Interviewer: The binder covers a mostly helical surface of bacterial dephospho-CoA kinase, where leucines and valines lie among lysines and glutamates.

The target is: MLLIGVTGPIASGKSTVCKVFAELGAFVIDADKLGHEVLEEPSIKVELIEFFGDDVVNDDGTINRSRIASLVFSNERALRFLEKVTHRVLVERLSDRIDELRSSKFPGIVVLDAAMLPKWPVLQEKLDYLVLVESPRWQRANRLIQDRGLPQEQCDRRLDAQAPLFDKITSQIDYIVKNNGDLAELKAKAVKVWLDIKKKME

The starting minibinder is: SRERRERFERMQRIMVREFRRYLERSDDLAEAFDKFAEFFLSLFSRSGGPDFDEFEVIGIMFEIYVEEKRRRR

The predicted pose of the binder on its target:
Amino acid sequence: MLLIGVTGPIASGKSTVCKVFAELGAFVIDADKLGHEVLEEPSIKVELIEFFGDDVVNDDGTINRSRIASLVFSNERALRFLEKVTHRVLVERLSDRIDELRSSKFPGIVVLDAAMLPKWPVLQEKLDYLVLVESPRWQRANRLIQDRGLPQEQCDRRLDAQAPLFDKITSQIDYIVKNNGDLAELKAKAVKVWLDIKKKME
Amino acid sequence: SRERRERFERMQRIMVREFRRYLERSDDLAEAFDKFAEFFLSLFSRSGGPDFDEFEVIGIMFEIYVEEKRRRR
Repeated sequence: MLLIGVTGPIASGKSTVCKVFAELGAFVIDADKLGHEVLEEPSIKVELIEFFGDDVVNDDGTINRSRIASLVFSNERALRFLEKVTHRVLVERLSDRIDELRSSKFPGIVVLDAAMLPKWPVLQEKLDYLVLVESPRWQRANRLIQDRGLPQEQCDRRLDAQAPLFDKITSQIDYIVKNNGDLAELKAKAVKVWLDIKKKME
Repeated sequence: SRERRERFERMQRIMVREFRRYLERSDDLAEAFDKFAEFFLSLFSRSGGPDFDEFEVIGIMFEIYVEEKRRRR
């Protein structure tokens, strides 16, 4: 098994690079998607009930996501608690899944698609290769405005909040994919990285 | 140079045609792509010049691969 971490700031083109690797045969673990599932973990439910109360759980035992969203909407303390608890469990679950794939001797390439990867040294230590997807801030801002329909001030806040995370990556970045052209060029750069990695496996 | 670019364009057209034929015969498209793309890149990296656009060729091969993969679905 070979594990490639793919990370990058918001709107950098990270998802496109991961899609190229998937087309070429990679098994992609989408950390952002898995984060949505974490709320249903028993350990998370216990902590959510203790912090927010019983009304965050529906009659069928599932988490009332709308209720949690309203509770954290303008309460920074509540938002920080939710993030702290979910990231801890998410990292544990990702680590367990990677370890399970290694112990079963999965015969292929696994891609960990995670924007927050720079914050997770436990997961970084498991990588065989780290790929950083980057793009100029002005291009990322344009994509956020077009794709999300958010006010420019909100887009700027997201970009600025994330910048320190990627400015201080000192771990071994094996590949940098610069998304400063069109979509076809980004895909070709991703294929080149894939081919370089495949060559090293031989 | 103009002559080098024209030679590259002719070779690119031939390579694209042979790649399509190779993929059409292959049972394992991912393996076929990896082998053919690496072979092609090794030829051009040794004899390439400033007019050679490696990423343009890689992009074309990837799109052909995706088209063939989709066709077999």

What kind of evidence do we have?

Designer: Every structure and binding effect here is inferred by computation, not observed.

Interviewer: The first step is Y65F, in binder helix 3. Y65 lies against target E23 and L24 and hydrogen-bonds to E23's backbone. Does the edit leave predicted binding intact?

Designer: Yes, essentially untouched. F65 keeps the packing, so the lost hydrogen bond seems dispensable. The starting design stays.

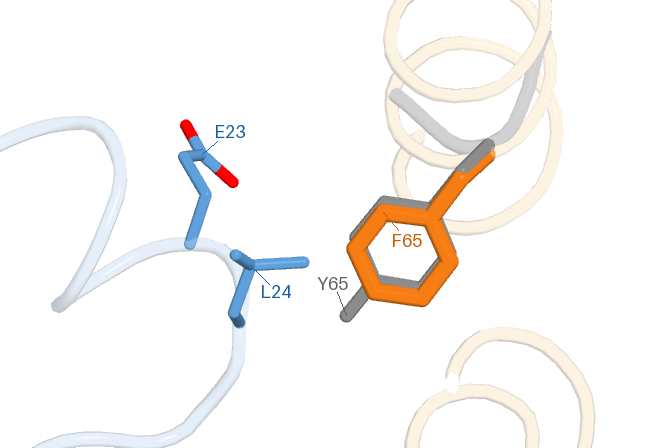
Y65F beside target E23 and L24, with the old side chain gray, the new orange and target residues blue. Throughout, dashed lines are the polar contacts of just the one model drawn; the text follows the consensus of the predictions, so the two can differ.

Interviewer: A30, in helix 2, grazes target L24. K69, in helix 3, makes a salt bridge and a backbone hydrogen bond to target E23. Is the A30S, K69E variant predicted to bind worse?

Designer: Yes, far worse, with no reliable pose. Putting an acid beside E23 probably causes repulsion, though A30S may contribute.

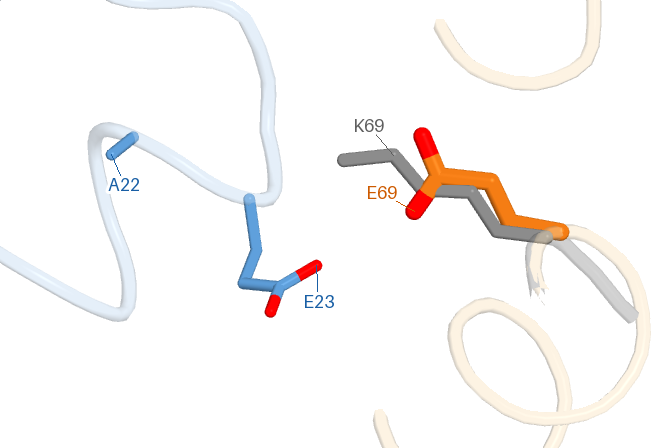
K69E beside target A22 and E23.

Interviewer: F33, in helix 2, rests on target L24 and V191. Is F33Y expected to increase affinity?

Designer: No, a decrease is expected. Y33 keeps only L24, and binder D34 loses its hydrogen bond to target W194. A hydroxyl likely suits this greasy spot poorly.

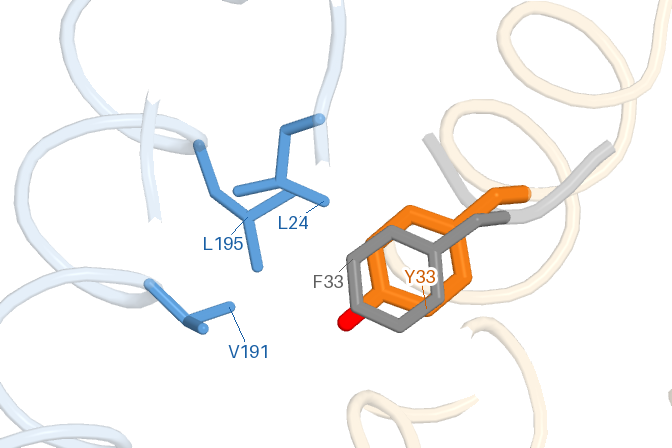
F33Y with target L24, V191 and L195.

Interviewer: In helix 3, F55 meets target A188, K189 and K192, E56 has no steady partner, and F62 covers target V20, E23, L24 and V191. Do F55Y, E56Q and F62Y leave modelled binding intact?

Designer: Yes, and they improve it, so all three carry forward. Both rings keep their partners, and Y62 adds target K187. Tyrosines may suit these lysine-bordered patches, but no single edit can be credited.

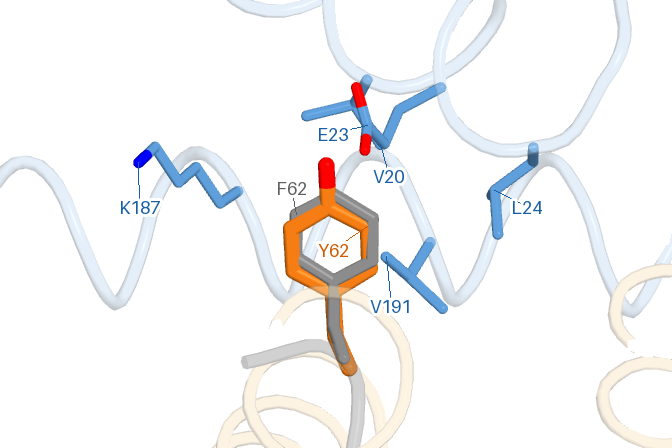
F62Y with target V20, E23, L24, K187 and V191.

Interviewer: Next, Y62F reverses that edit beside target K187, while F33N replaces the ring on target L24 and V191. Is predicted binding worse?

Designer: Yes, far worse than the best design so far. N33 only brushes L24, F62 loses K187, and neighbouring contacts shift. Since the starting design accommodates F62, losing the hydrophobic ring at 33 is the likelier main cause.

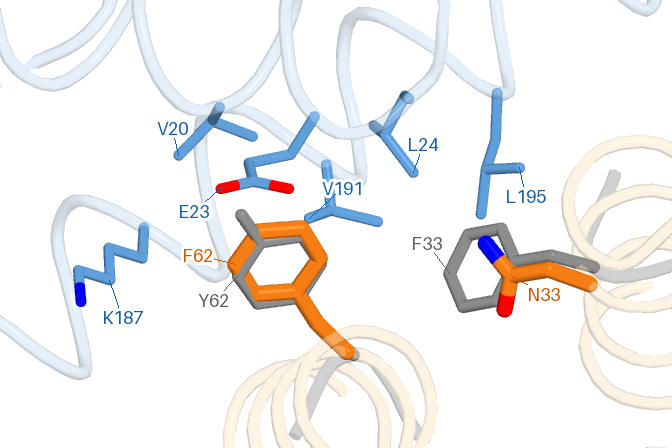
Y62F and F33N with target V20, E23, L24, K187, V191 and L195.

Interviewer: In helix 2, D34 hydrogen-bonds to target W194 and pairs with target K198, while E38 pairs with target K199. Y62 covers the patch around target V20. Are D34I, E38D and Y62R expected to increase affinity?

Designer: No, a large decrease is expected, and no dependable pose emerges. Burying arginine's charge among hydrophobic residues is a plausible cause, though the edits are not separated.

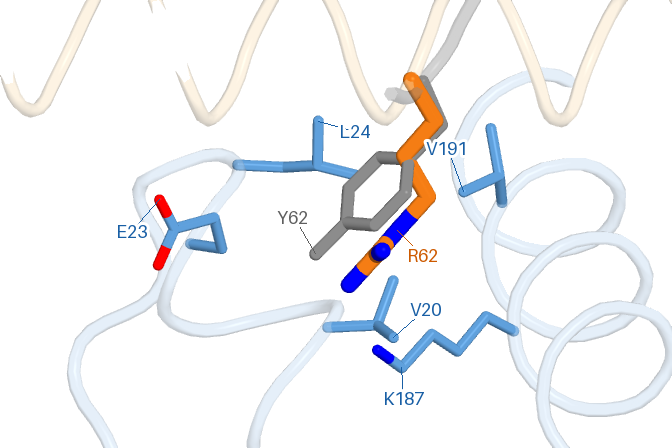
Y62R, laid onto the earlier design's pose, with target V20, E23, L24, K187 and V191.

Interviewer: Besides pairing with target K199, E38 sits near the like charge of target E202. Does E38S leave predicted binding intact?

Designer: Yes, essentially untouched, and it is not kept. S38 just grazes target L195. Losing an attraction and a repulsion together may balance out.

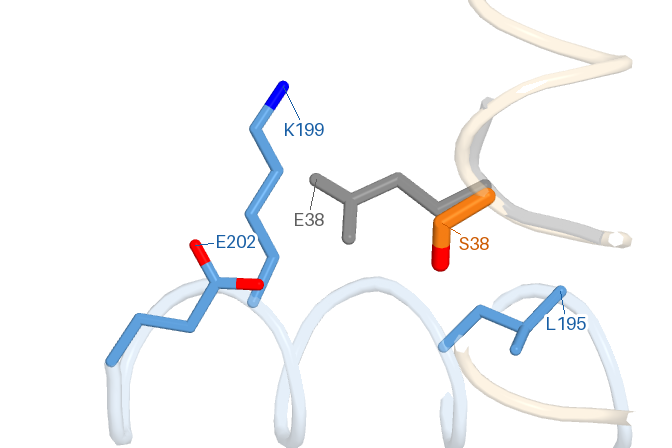
E38S with target L195, K199 and E202.

Interviewer: Y65E replaces the ring lying on target E23 and L24. Is this variant predicted to bind worse?

Designer: Yes, far worse, and the binder cannot be placed with confidence. Phenylalanine is tolerated here, which suggests that losing the ring, bringing a negative charge to E23, or both do the damage.

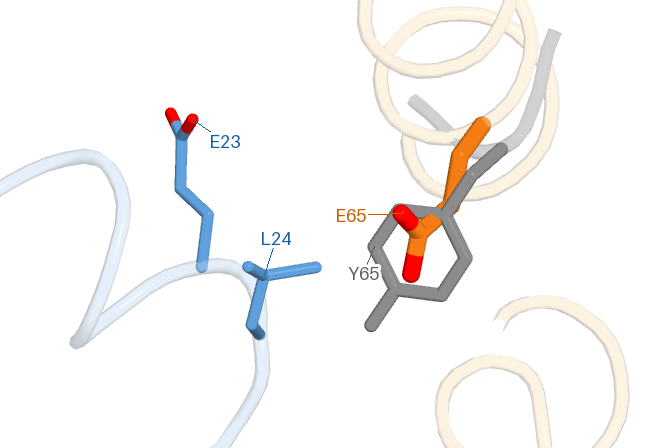
Y65E beside target E23 and L24.

Interviewer: E38V removes the acid near target K199 and E202. Is affinity expected to increase?

Designer: No, little change is expected, so E38 stays. V38 lightly touches target L195, K199 and E202. As with serine, the salt bridge appears unnecessary.

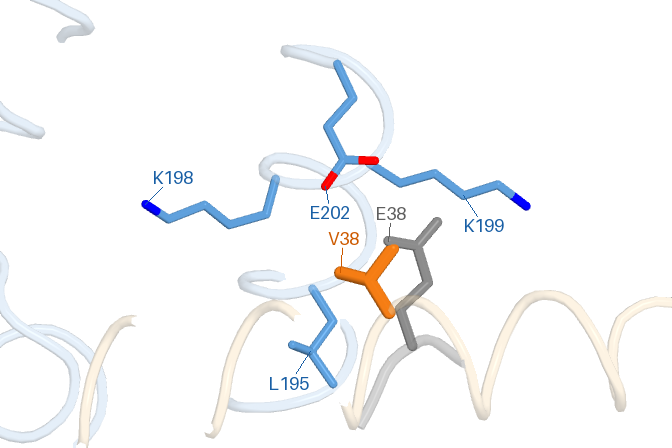
E38V with target L195, K198, K199 and E202.

Interviewer: L41, in helix 2, brushes target L195. In helix 3, Y55 lies on target A188, K189 and K192, and E63 has no steady partner. Do L41S, Y55W and E63D leave computed binding intact?

Designer: No, they impair it severely. W55 meets target E185 and A188, leaving both lysines. S41 loses contact, and D63 grazes target K187. The larger ring may fit badly, but any of the three could contribute.

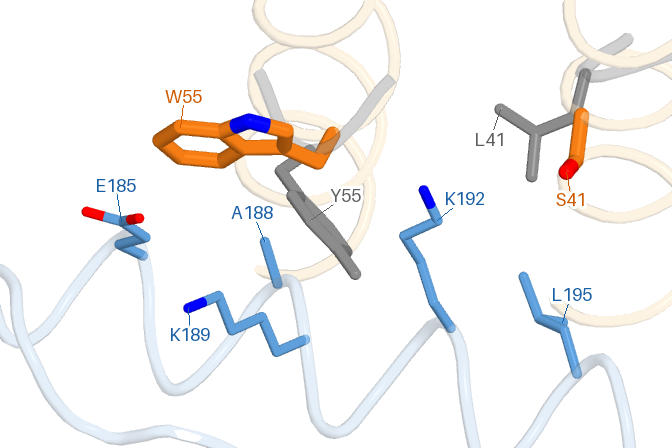
Y55W and L41S with target E185, A188, K189, K192 and L195.

Interviewer: D27 sits in a binder loop, without lasting target contact. Is the D27G variant predicted to bind worse?

Designer: No, about equally, and it is not adopted. G27 has no partner either. Some contacts elsewhere lapse, including binder D34's hydrogen bond to target W194, which may therefore matter little.

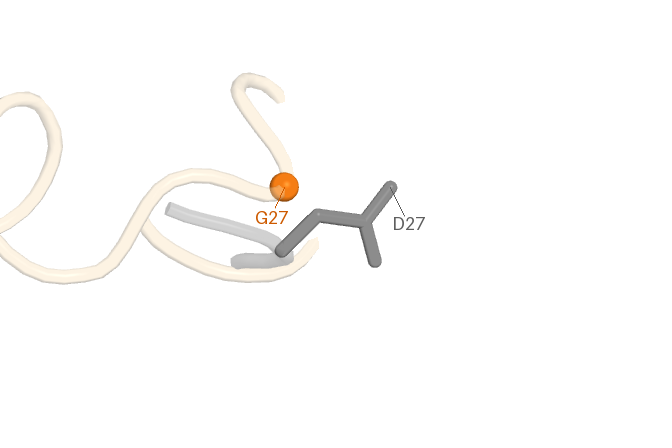
D27G, with no target residue close enough to draw.

Interviewer: R7, in helix 1, has no steady target contact, while D34 engages target W194 and K198. Are R7A and D34Y expected to increase affinity?

Designer: Yes, an increase is expected, and both join the best design so far. Y34 lies against target K198, K199 and E202, hydrogen-bonding to E202 and the K199 backbone. That broader contact probably outweighs the lost salt bridge, though R7A could also help.

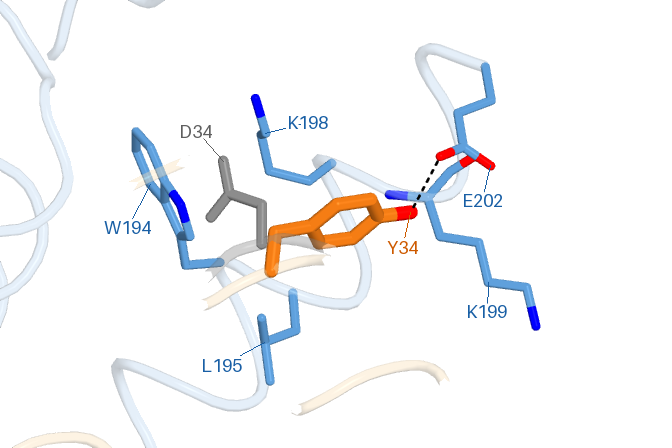
D34Y with target W194, L195, K198, K199 and E202.

Interviewer: A30 only skims target L24. Does A30F leave predicted binding intact?

Designer: No, it impairs it. F30 reaches target L24, W194 and K198, but binder Y34 loses its hold on target K199. The new ring may crowd its neighbour, costing more than the added packing gains.

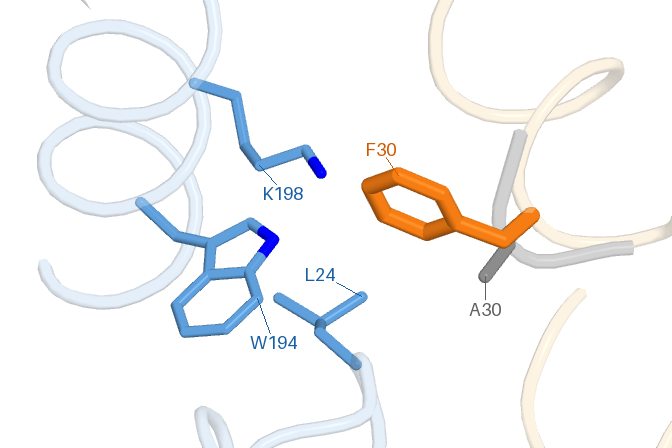
A30F with target L24, W194 and K198.

Interviewer: S45, in helix 2, has no regular target partner. Is the S45A variant expected to bind worse?

Designer: No, about equally, so S45 stays. A45 also sits off the interface, which probably explains the indifference, although binder E63 gains a salt bridge to target K187.

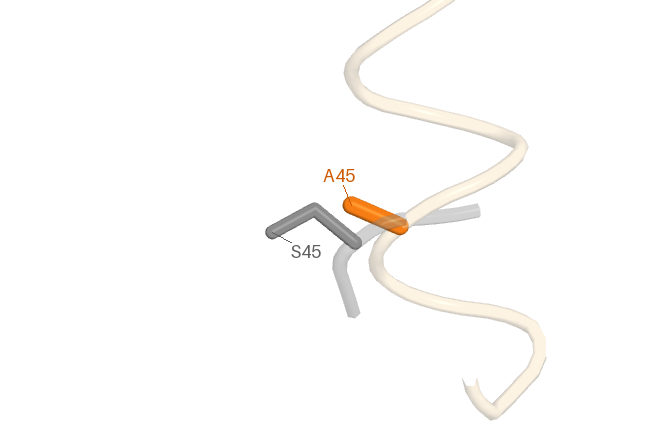
S45A, with no target residue near enough to show.

Interviewer: G49 is a loop residue without steady target contact. Is G49L expected to increase affinity?

Designer: Yes, an increase is expected, and the edit carries forward. L49 has no steady contact either. Elsewhere, binder Y62 picks up target K187, while binder F33 and Y34 lose some packing. These contacts do not explain the gain.

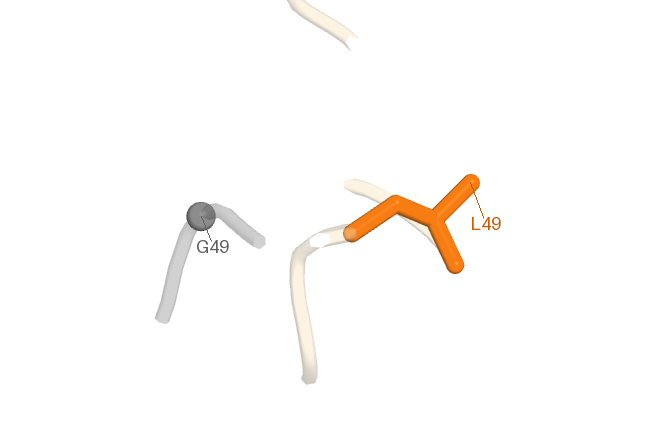
G49L, with the old binder laid onto the new pose and no target residue close enough to draw.

Interviewer: A30 grazes target L24, F33 rests on target L24 and V191, and E67, in helix 3, has no steady partner. Do A30F, F33H and E67A leave modelled binding intact?

Designer: No, they impair it greatly. F30 now meets target L195, K198, K199 and E202, and H33 meets only L195, suggesting a displaced binder. Histidine may be too polar to hold F33's place, and A30F is already unfavorable alone.

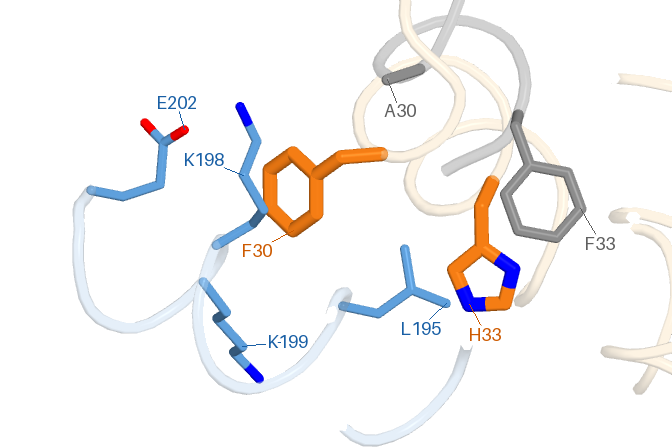
A30F and F33H with target L195, K198, K199 and E202, the old binder laid onto the new pose.

Interviewer: Which design is best overall?

Designer: The one carrying R7A, D34Y, G49L, F55Y, E56Q and F62Y. It is predicted to bind far better than the start, with a confidently modelled interface.

Its sequence is: SRERREAFERMQRIMVREFRRYLERSDDLAEAFYKFAEFFLSLFSRSGLPDFDEYQVIGIMYEIYVEEKRRRR

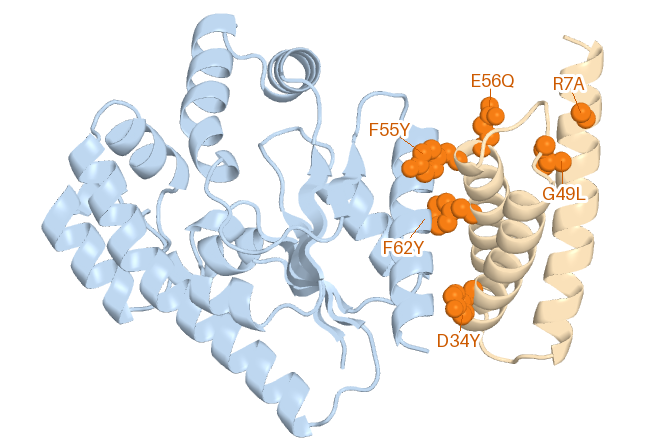
The final complex, with the target pale blue, the binder pale orange and side chains that differ from the start as orange spheres.

Interviewer: What does this target want from a binder?

Designer: The predictions favor rings over the patch around target L24 and V191: phenylalanine at binder position 33, tyrosine at 62 and either at 65. Binder Y55 and I58 cover target A188 and K192, and Y34 reaches target K198 and E202. At the edges, binder K69 pairs with target E23, and binder E54 with target K192. Support for tyrosines at 34, 55 and 62 comes only from combined edits, whereas leucine at 49 helps alone, for unclear reasons. Position 38 tolerates serine or valine.

The predictions argue against more polar side chains at 33, a bulky ring at 30 and an acid at 65. Less certainly, since other edits accompany them, they also disfavor tryptophan at 55, arginine at 62 and an acid at 69.